# Side-chain requirements for a nanobody against an AA1-like protein

The target is an AA1-like domain-containing protein from Pleosporales, possibly a single domain of it.

Target sequence: MRFSTALVSLAATLPLVSAVDFNSFNDPQCNGFQEHYHLNPNSKGNLADTRRSFLVNGAQAGCHLKFYTGLNQAPNDGSTLSFTTETDNECYWTSDNRQFRSFGFYCP

Starting nanobody (VHH) sequence: EVQLVESGGGLVQAGESLRLSCAASGSNLIIRFMGWYRQPPGKQREGVAAITSGGLLLYAESVKGRFAISKANAKNTVYLQMNSLRPEDTAVYYCKVSDRRGEYWGQGTQVTVSS

Here is the predicted structure of the unmutated complex.
Amino acid sequence: MRFSTALVSLAATLPLVSAVDFNSFNDPQCNGFQEHYHLNPNSKGNLADTRRSFLVNGAQAGCHLKFYTGLNQAPNDGSTLSFTTETDNECYWTSDNRQFRSFGFYCP
Amino acid sequence: EVQLVESGGGLVQAGESLRLSCAASGSNLIIRFMGWYRQPPGKQREGVAAITSGGLLLYAESVKGRFAISKANAKNTVYLQMNSLRPEDTAVYYCKVSDRRGEYWGQGTQVTVSS
Repeated sequence: MRFSTALVSLAATLPLVSAVDFNSFNDPQCNGFQEHYHLNPNSKGNLADTRRSFLVNGAQAGCHLKFYTGLNQAPNDGSTLSFTTETDNECYWTSDNRQFRSFGFYCP
Repeated sequence: EVQLVESGGGLVQAGESLRLSCAASGSNLIIRFMGWYRQPPGKQREGVAAITSGGLLLYAESVKGRFAISKANAKNTVYLQMNSLRPEDTAVYYCKVSDRRGEYWGQGTQVTVSS
């Protein structure tokens, strides 16, 4: 017995599954603010320049962000920084001072 | 419709202070980000300072210790106190606001710092 929640999901989730915001920084630990991004679900793009850390605000449960060291979501491998967007005002960076150039916001 | 009203720019001498303000208005406005950017002459726009929805204050390294961002939540207004101004702070300053629907930019206010 599968009730179709497609209509309910679309009607109920579109306004609830909305944009996430993140702030990007030149330095680790969210130092050196540079640019703010407002992302709709399942969007991706390139950062304006290399960045080292990211602060998520407007957290969106059930989704995740990925940051890639190259342009256009490449490479998609162990060098990526990936996390769920469940926690607001949390800073993400890597201890090896990795620099990132693109991003993707992924929702089921 | 969301409107941003910027004010406080002008011409000052190096070492002086200015205070910018940006008031956001609109129906159903639930603000996630309020911040300031600047575009120096002949250069690309750069971030200056911002406040997140959780109240965290963010600064570019070039202004840290000299500029202070604050807000008045009841008025949906963000302020930028700019102290110890330098000629390199000369730029058009833009307010940016984000809510769940999108991003909104002010029209800009000129700040000119003479030596």

The site is a surface of strands and loops, including the target's Asp21, Asn23, Phe25, Phe33 to His38, Leu55 and Asn57. Numbering is sequential along each chain and follows no antibody scheme. Every structure and binding effect described here is computed, not measured. Each candidate is compared with the parent sequence, the best design up to that point, and all swaps are in the binder.

## 1. Position 33

Leucine in place of Phe33 counts as a large predicted loss for binding. In the parent, this CDR1 ring rests against the target's Asn23, Phe33 and His36. The candidate cannot be placed reliably on the target, which suggests that a smaller aliphatic group is a poor substitute among aromatic neighbours.

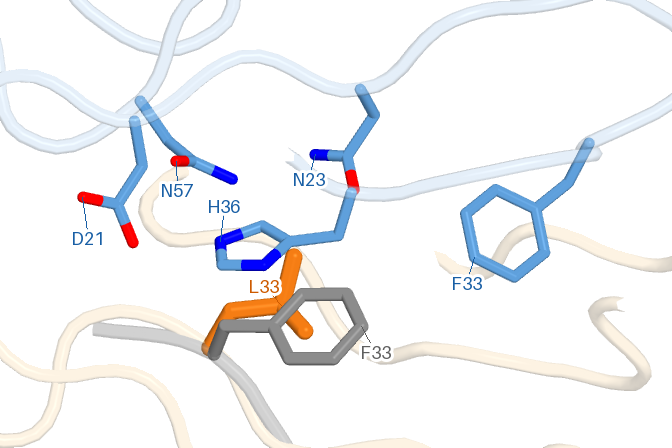
Leucine at 33, overlaid on the parent's pose near target Asn23, Phe33 and His36, with the old side chain gray, the new orange and target residues blue. Here and below, any dashes link polar atoms that lie close in one sampled model; the text goes by what most predictions agree on, which may be fewer bonds.

## 2. Positions 32 and 33

For tryptophan in place of Arg32 and tyrosine in place of Phe33, the predicted outcome is a probable loss of affinity. Arginine forms a salt bridge with target Asp21 and a hydrogen bond to the Ala19 backbone, whereas tryptophan only lies against these residues and His38. Tyrosine retains just target His36, and binder Lys96 loses its salt bridge to target Glu35. Either swap could be responsible.

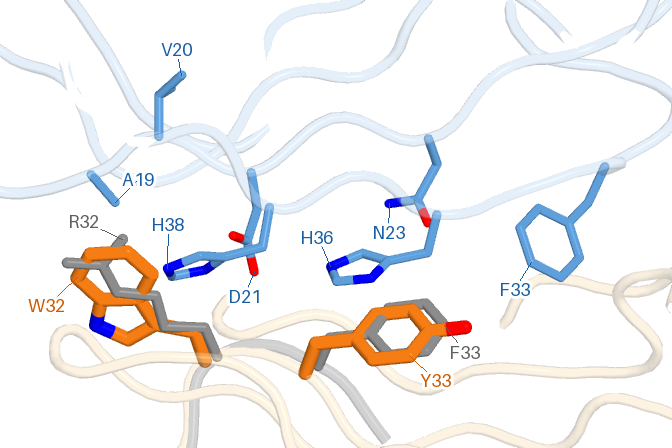
Tryptophan at 32 and tyrosine at 33 near target Ala19, Asp21, His36 and His38.

## 3. Positions 33 and 54

Isoleucine in place of Phe33, with threonine in place of Gly54, produces much weaker predicted binding. The CDR2 glycine only grazes target Asp88 and Asn89, and no dependable complex emerges. Removing the ring may suffice, as with leucine, but threonine could contribute.

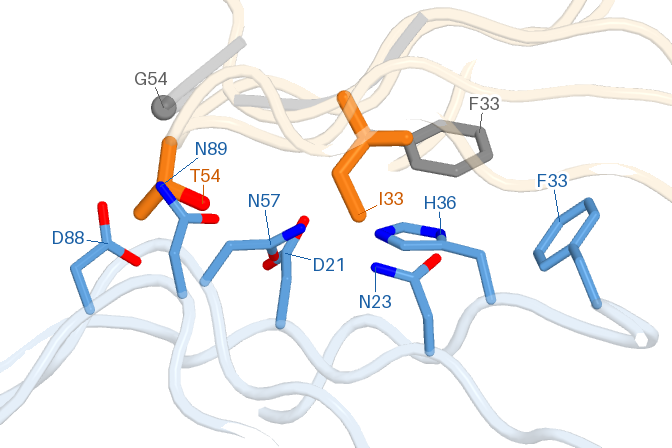
Isoleucine at 33 and threonine at 54, overlaid on the parent's pose near target Phe33, His36, Asp88 and Asn89.

## 4. Positions 50 and 102

Put simply, isoleucine in place of Ala50 and leucine in place of Gly102 make the modelled binder hold far less tightly. The CDR2 alanine sits against target Phe33, and the CDR3 glycine brushes His38. The new binding geometry is uncertain, though added bulk at either position could crowd the interface.

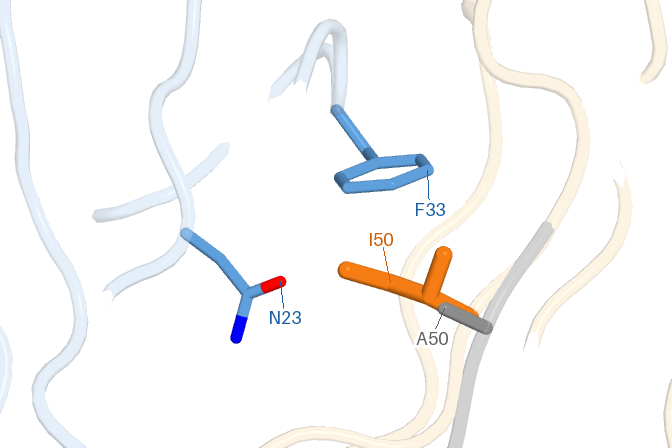
Isoleucine at 50, overlaid on the parent's pose near target Asn23 and Phe33.

## 5. Positions 32 and 102

Here lysine in place of Arg32 and proline in place of Gly102 are examined, and predicted binding is greatly diminished. No trustworthy pose results. Lysine keeps the charge that suits target Asp21 but lacks arginine's forked hydrogen-bonding group, while proline constrains the backbone. Their effects cannot be separated.

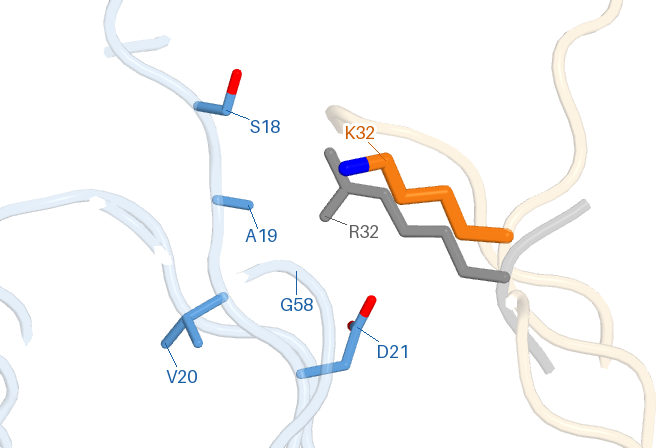
Lysine at 32 near target Ala19, Asp21 and Gly58.

## 6. Position 102

Carrying valine in place of Gly102, the binder is expected to be far weaker than its parent. Glycine's slight contact with target His38 hardly explains why the pose becomes unreliable. The loop may need glycine's small size or backbone freedom, which would also fit the leucine and proline candidates.

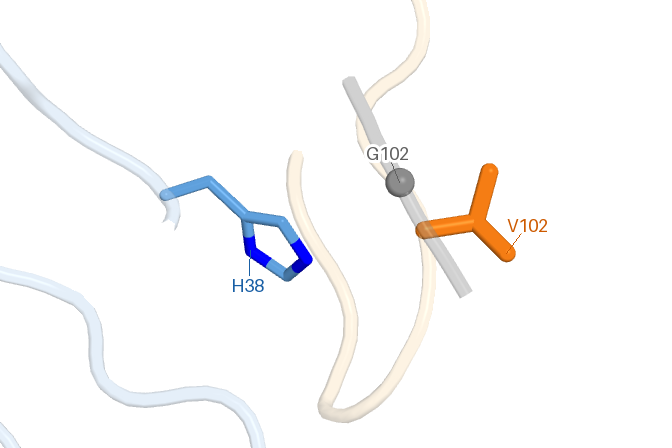
Valine at 102 beside target His38.

## 7. Positions 33 and 59

Histidine in place of Phe33, with leucine in place of Tyr59, counts as a heavy predicted loss. The parent's CDR2 tyrosine pairs its backbone with that of target Phe33, but the candidate has no well-defined placement. Histidine may be too small and polar to replace the phenyl ring, although leucine's share is unknown.

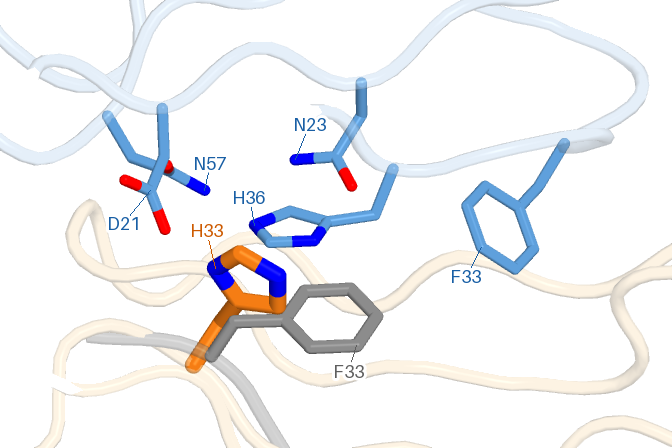
Histidine at 33, overlaid on the parent's pose near target Asn23, Phe33 and His36.

## 8. Positions 53 and 101

For arginine in place of Ser53 and serine in place of Arg101, the prediction is essentially unchanged affinity. A hydrogen bond from position 53 to target Asp88 gives way to glancing contact with Asn57 and Asp88, and position 101 loses its faint contact with His38. Neither original side chain seems essential, and the parent is retained.

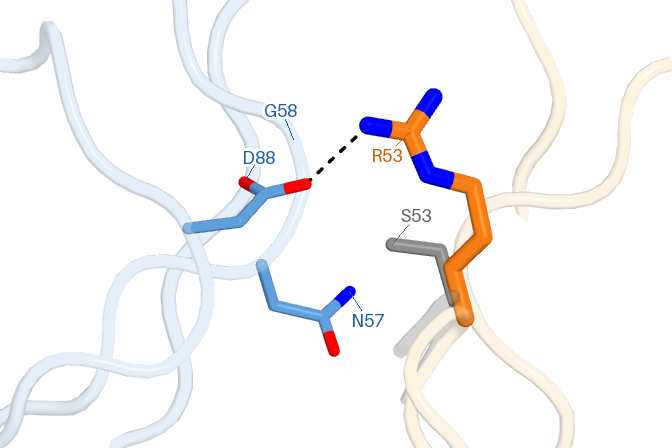
Arginine at 53 near target Asn57 and Asp88.

## 9. Position 58

Phenylalanine in place of Leu58 produces much weaker predicted binding. This CDR2 leucine nestles among target Asn23, Phe25, Phe33 and Leu55. The candidate cannot be positioned with confidence, suggesting that this largely hydrophobic patch selects for shape and cannot accommodate a rigid ring.

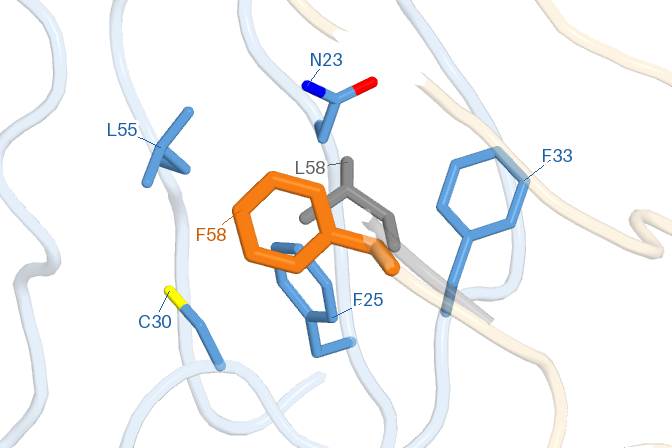
Phenylalanine at 58 among target Asn23, Phe25, Phe33 and Leu55.

## 10. Positions 59 and 101

Arginine in place of Tyr59 and asparagine in place of Arg101 probably loosen the binder's predicted hold. The backbone bond to target Phe33 survives, as does the light contact with His38. Binder Lys96 loses its salt bridge to target Glu35, but the local contacts offer no clear explanation.

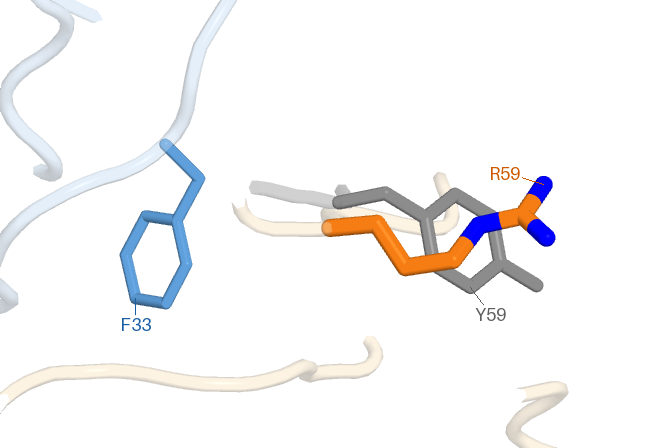
Arginine at 59 beside target Phe33.

## 11. Position 58

Here proline in place of Leu58 is examined, and predicted binding falls sharply. No reliable pose remains. Proline lacks leucine's reach toward target Phe25 and Phe33, and may distort the backbone beside binder Tyr59. Together with the phenylalanine result, this points to a close fit for leucine.

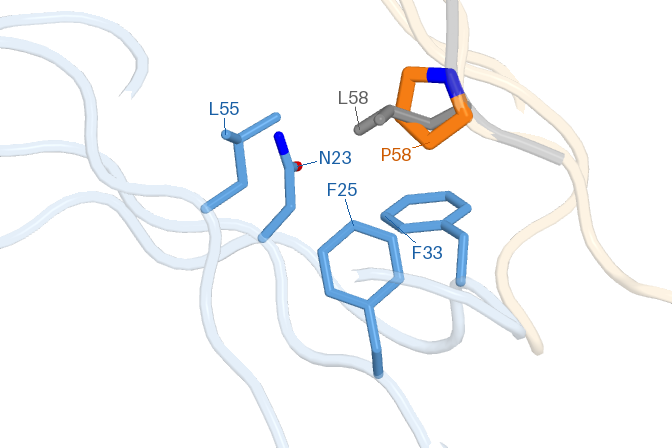
Proline at 58 near target Asn23, Phe25, Phe33 and Leu55.

## 12. Positions 33 and 98

Carrying isoleucine in place of Phe33 and arginine in place of Ser98, the binder is expected to be much weaker. The CDR3 serine donates or accepts hydrogen bonds with target Asp21 and His38. The candidate's placement is uncertain, and with the ring also removed, arginine's own effect is unknown.

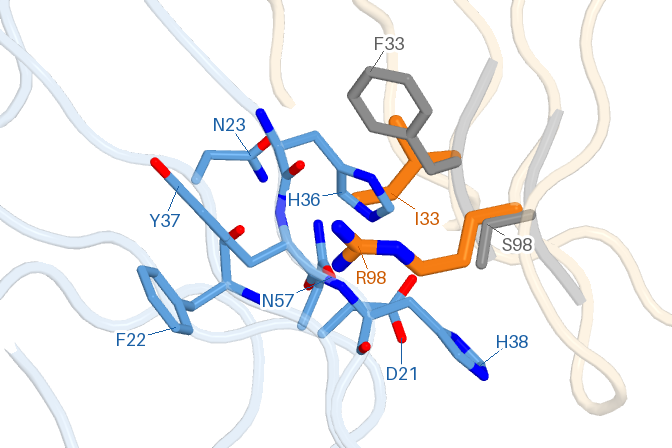
Isoleucine at 33 and arginine at 98, overlaid on the parent's pose near target Asp21, His36 and His38.

## 13. Positions 98 and 103

Alanine in place of Ser98, with isoleucine in place of Glu103, counts as a predicted loss. The CDR3 glutamate hydrogen-bonds to target His36 and the His38 backbone. Both swaps remove polar groups facing a polar surface, a plausible reason why the complex is no longer well defined.

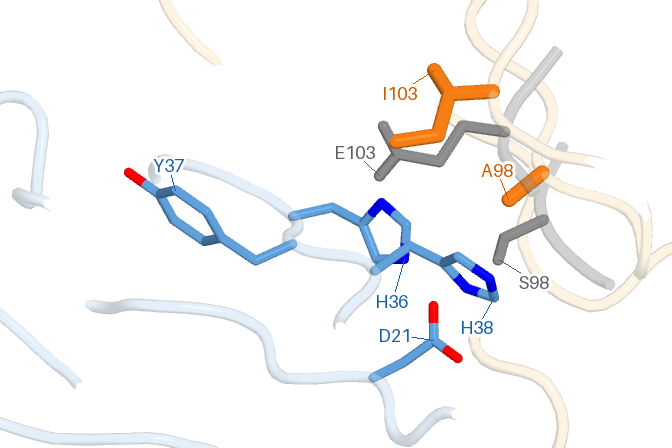
Alanine at 98 and isoleucine at 103 near target Asp21, His36 and His38.

## 14. Position 52

For isoleucine in place of Thr52, the predicted outcome is a gain of affinity. This CDR2 residue still rests on target Asn57 but gives up its hydrogen bond to Asn89. The binder's Phe33 also loses contact with target Asn23, Leu58 with Leu55, and Lys96 its salt bridge with Glu35. These losses do not explain the gain, though a larger nonpolar group may suit the space near target Leu55. This candidate becomes the parent.

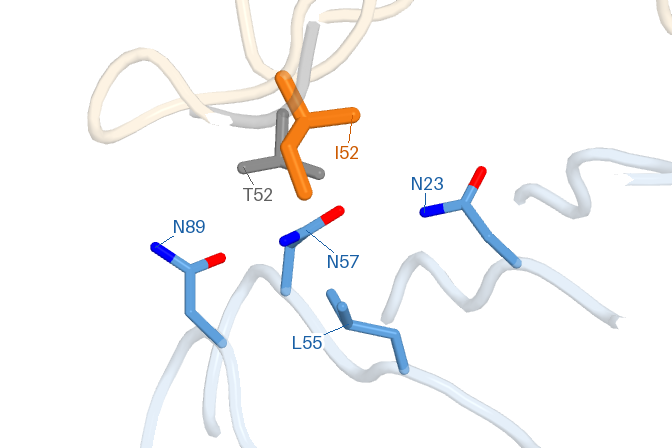
Isoleucine at 52 near target Leu55, Asn57 and Asn89.

## 15. Positions 100 and 103

Glutamine in place of Arg100 and tyrosine in place of Glu103 produce far weaker predicted binding. Position 100 loses its fleeting contacts around target Ser18, while tyrosine extends the contact at His38 to target His36 and Tyr37. However, binder Arg32 no longer presses against Asp21, and Lys96 loses a hydrogen bond to His36. New contacts may come at the expense of better ones.

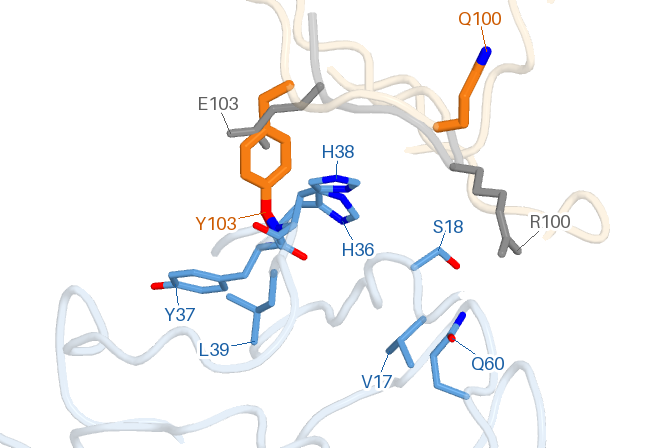
Glutamine at 100 and tyrosine at 103 near target Ser18, His36, Tyr37 and His38.

## 16. Positions 30 and 101

Arginine in place of Ile30 and phenylalanine in place of Arg101 tighten the binder's predicted hold. Position 30, in CDR1, has no lasting target contact before or after, position 101 still only skims His38, and binder Ala50 loses contact with target Phe33. The contacts leave the gain unexplained. Both swaps pass into the parent sequence.

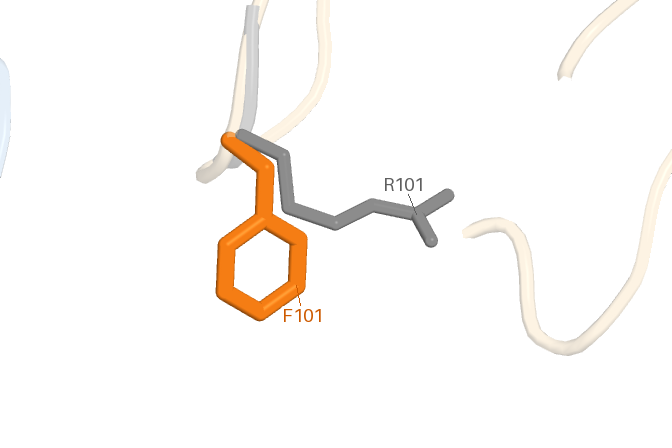
Phenylalanine at 101, with no target residue near enough to be drawn.

## 17. Position 33

Here tryptophan in place of Phe33 is examined, and predicted binding is diminished. The indole keeps contact with target Phe33 and His36 and adds a hydrogen bond to Asn23. Yet binder Arg32 loses packing against Asp21, and binder Tyr37 against Glu35, so the larger ring may displace its neighbours.

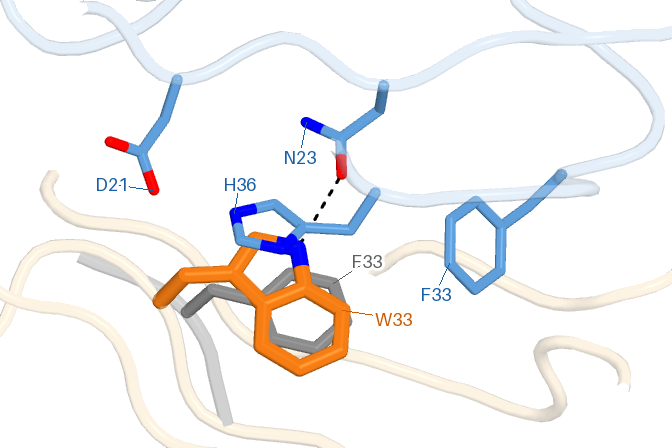
Tryptophan at 33 near target Asp21, Asn23, Phe33 and His36.

## 18. Positions 56 and 57

Carrying arginine in place of Leu56 and lysine in place of Leu57, the binder is expected to be stronger than its parent. In CDR2, Leu56 only grazes target Leu55, whereas arginine lies along it and hydrogen-bonds to Asn89, while binder Ser53 loses its backbone bond to Asn89. Position 57 makes no persistent contact either way. Arginine's long stem and polar tip offer a plausible explanation, though its effect is not isolated. Both swaps are carried forward.

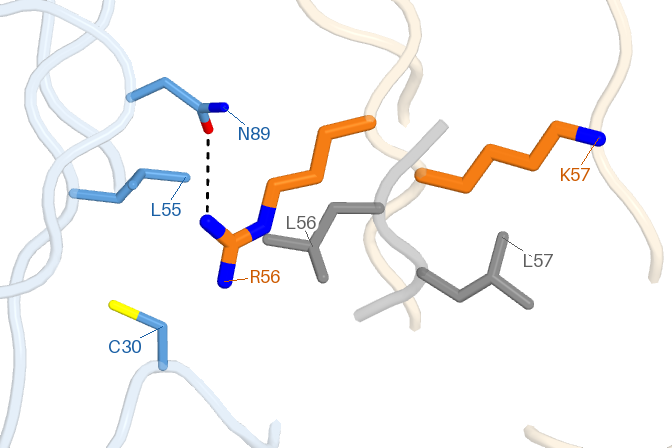
Arginine at 56 and lysine at 57, with target Leu55 and Asn89.

## 19. Positions 32 and 52

Glutamine in place of Arg32, with leucine in place of Ile52, counts as a predicted loss. Glutamine keeps only a backbone hydrogen bond to target Asn57, giving up the Asp21 salt bridge and contacts with Ala19 and Gly58. Leucine retains target Asn57 but leaves Leu55. Either the lost charge or the altered branching could matter.

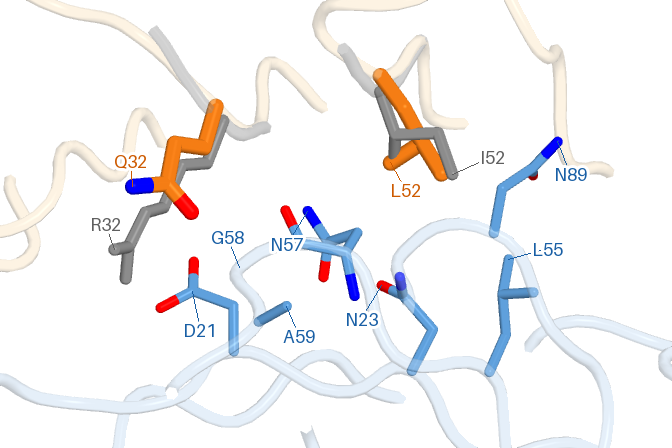
Glutamine at 32 and leucine at 52 near target Asp21, Leu55 and Asn57.

## The resulting design

The best design is candidate 18, which carries Arg30, Ile52, Arg56, Lys57 and Phe101. It is predicted to bind far better than the starting nanobody, through a confidently modelled interface.

Final sequence: EVQLVESGGGLVQAGESLRLSCAASGSNLRIRFMGWYRQPPGKQREGVAAIISGGRKLYAESVKGRFAISKANAKNTVYLQMNSLRPEDTAVYYCKVSDRFGEYWGQGTQVTVSS

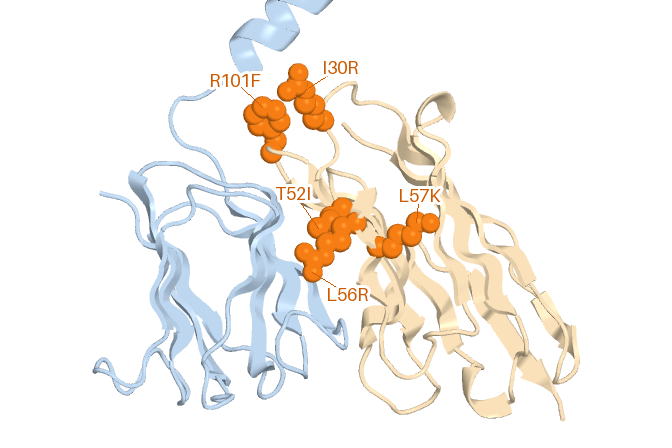
The whole final complex, with the target pale blue, the binder pale orange and side chains differing from the start as orange spheres.

## What the target wants from a binder

The predictions favor phenylalanine at binder position 33, against target Phe33 and His36, and leucine at 58, against target Asn23, Phe25 and Phe33. Both smaller and larger replacements fare worse at each. Beside target Leu55, they favor isoleucine at 52 and, as part of a pair with Lys57, arginine at 56 reaching Asn89.

On the polar side, the favored design keeps Arg32 paired with target Asp21, Ser98 bonded to Asp21 and His38, Lys96 bonded to His36, and Glu103 against His38. Support for these is less direct, since Lys96 is never swapped and the others change only in pairs. Binder Gly47 and Tyr59 add backbone bonds to target Gln34 and Phe33, while positions 53 and 101 appear more tolerant.

The predictions argue against replacing Gly102, whose backbone bonds to target His38 in the final model, against resizing residues 33 and 58, and against trading established polar contacts for bulk.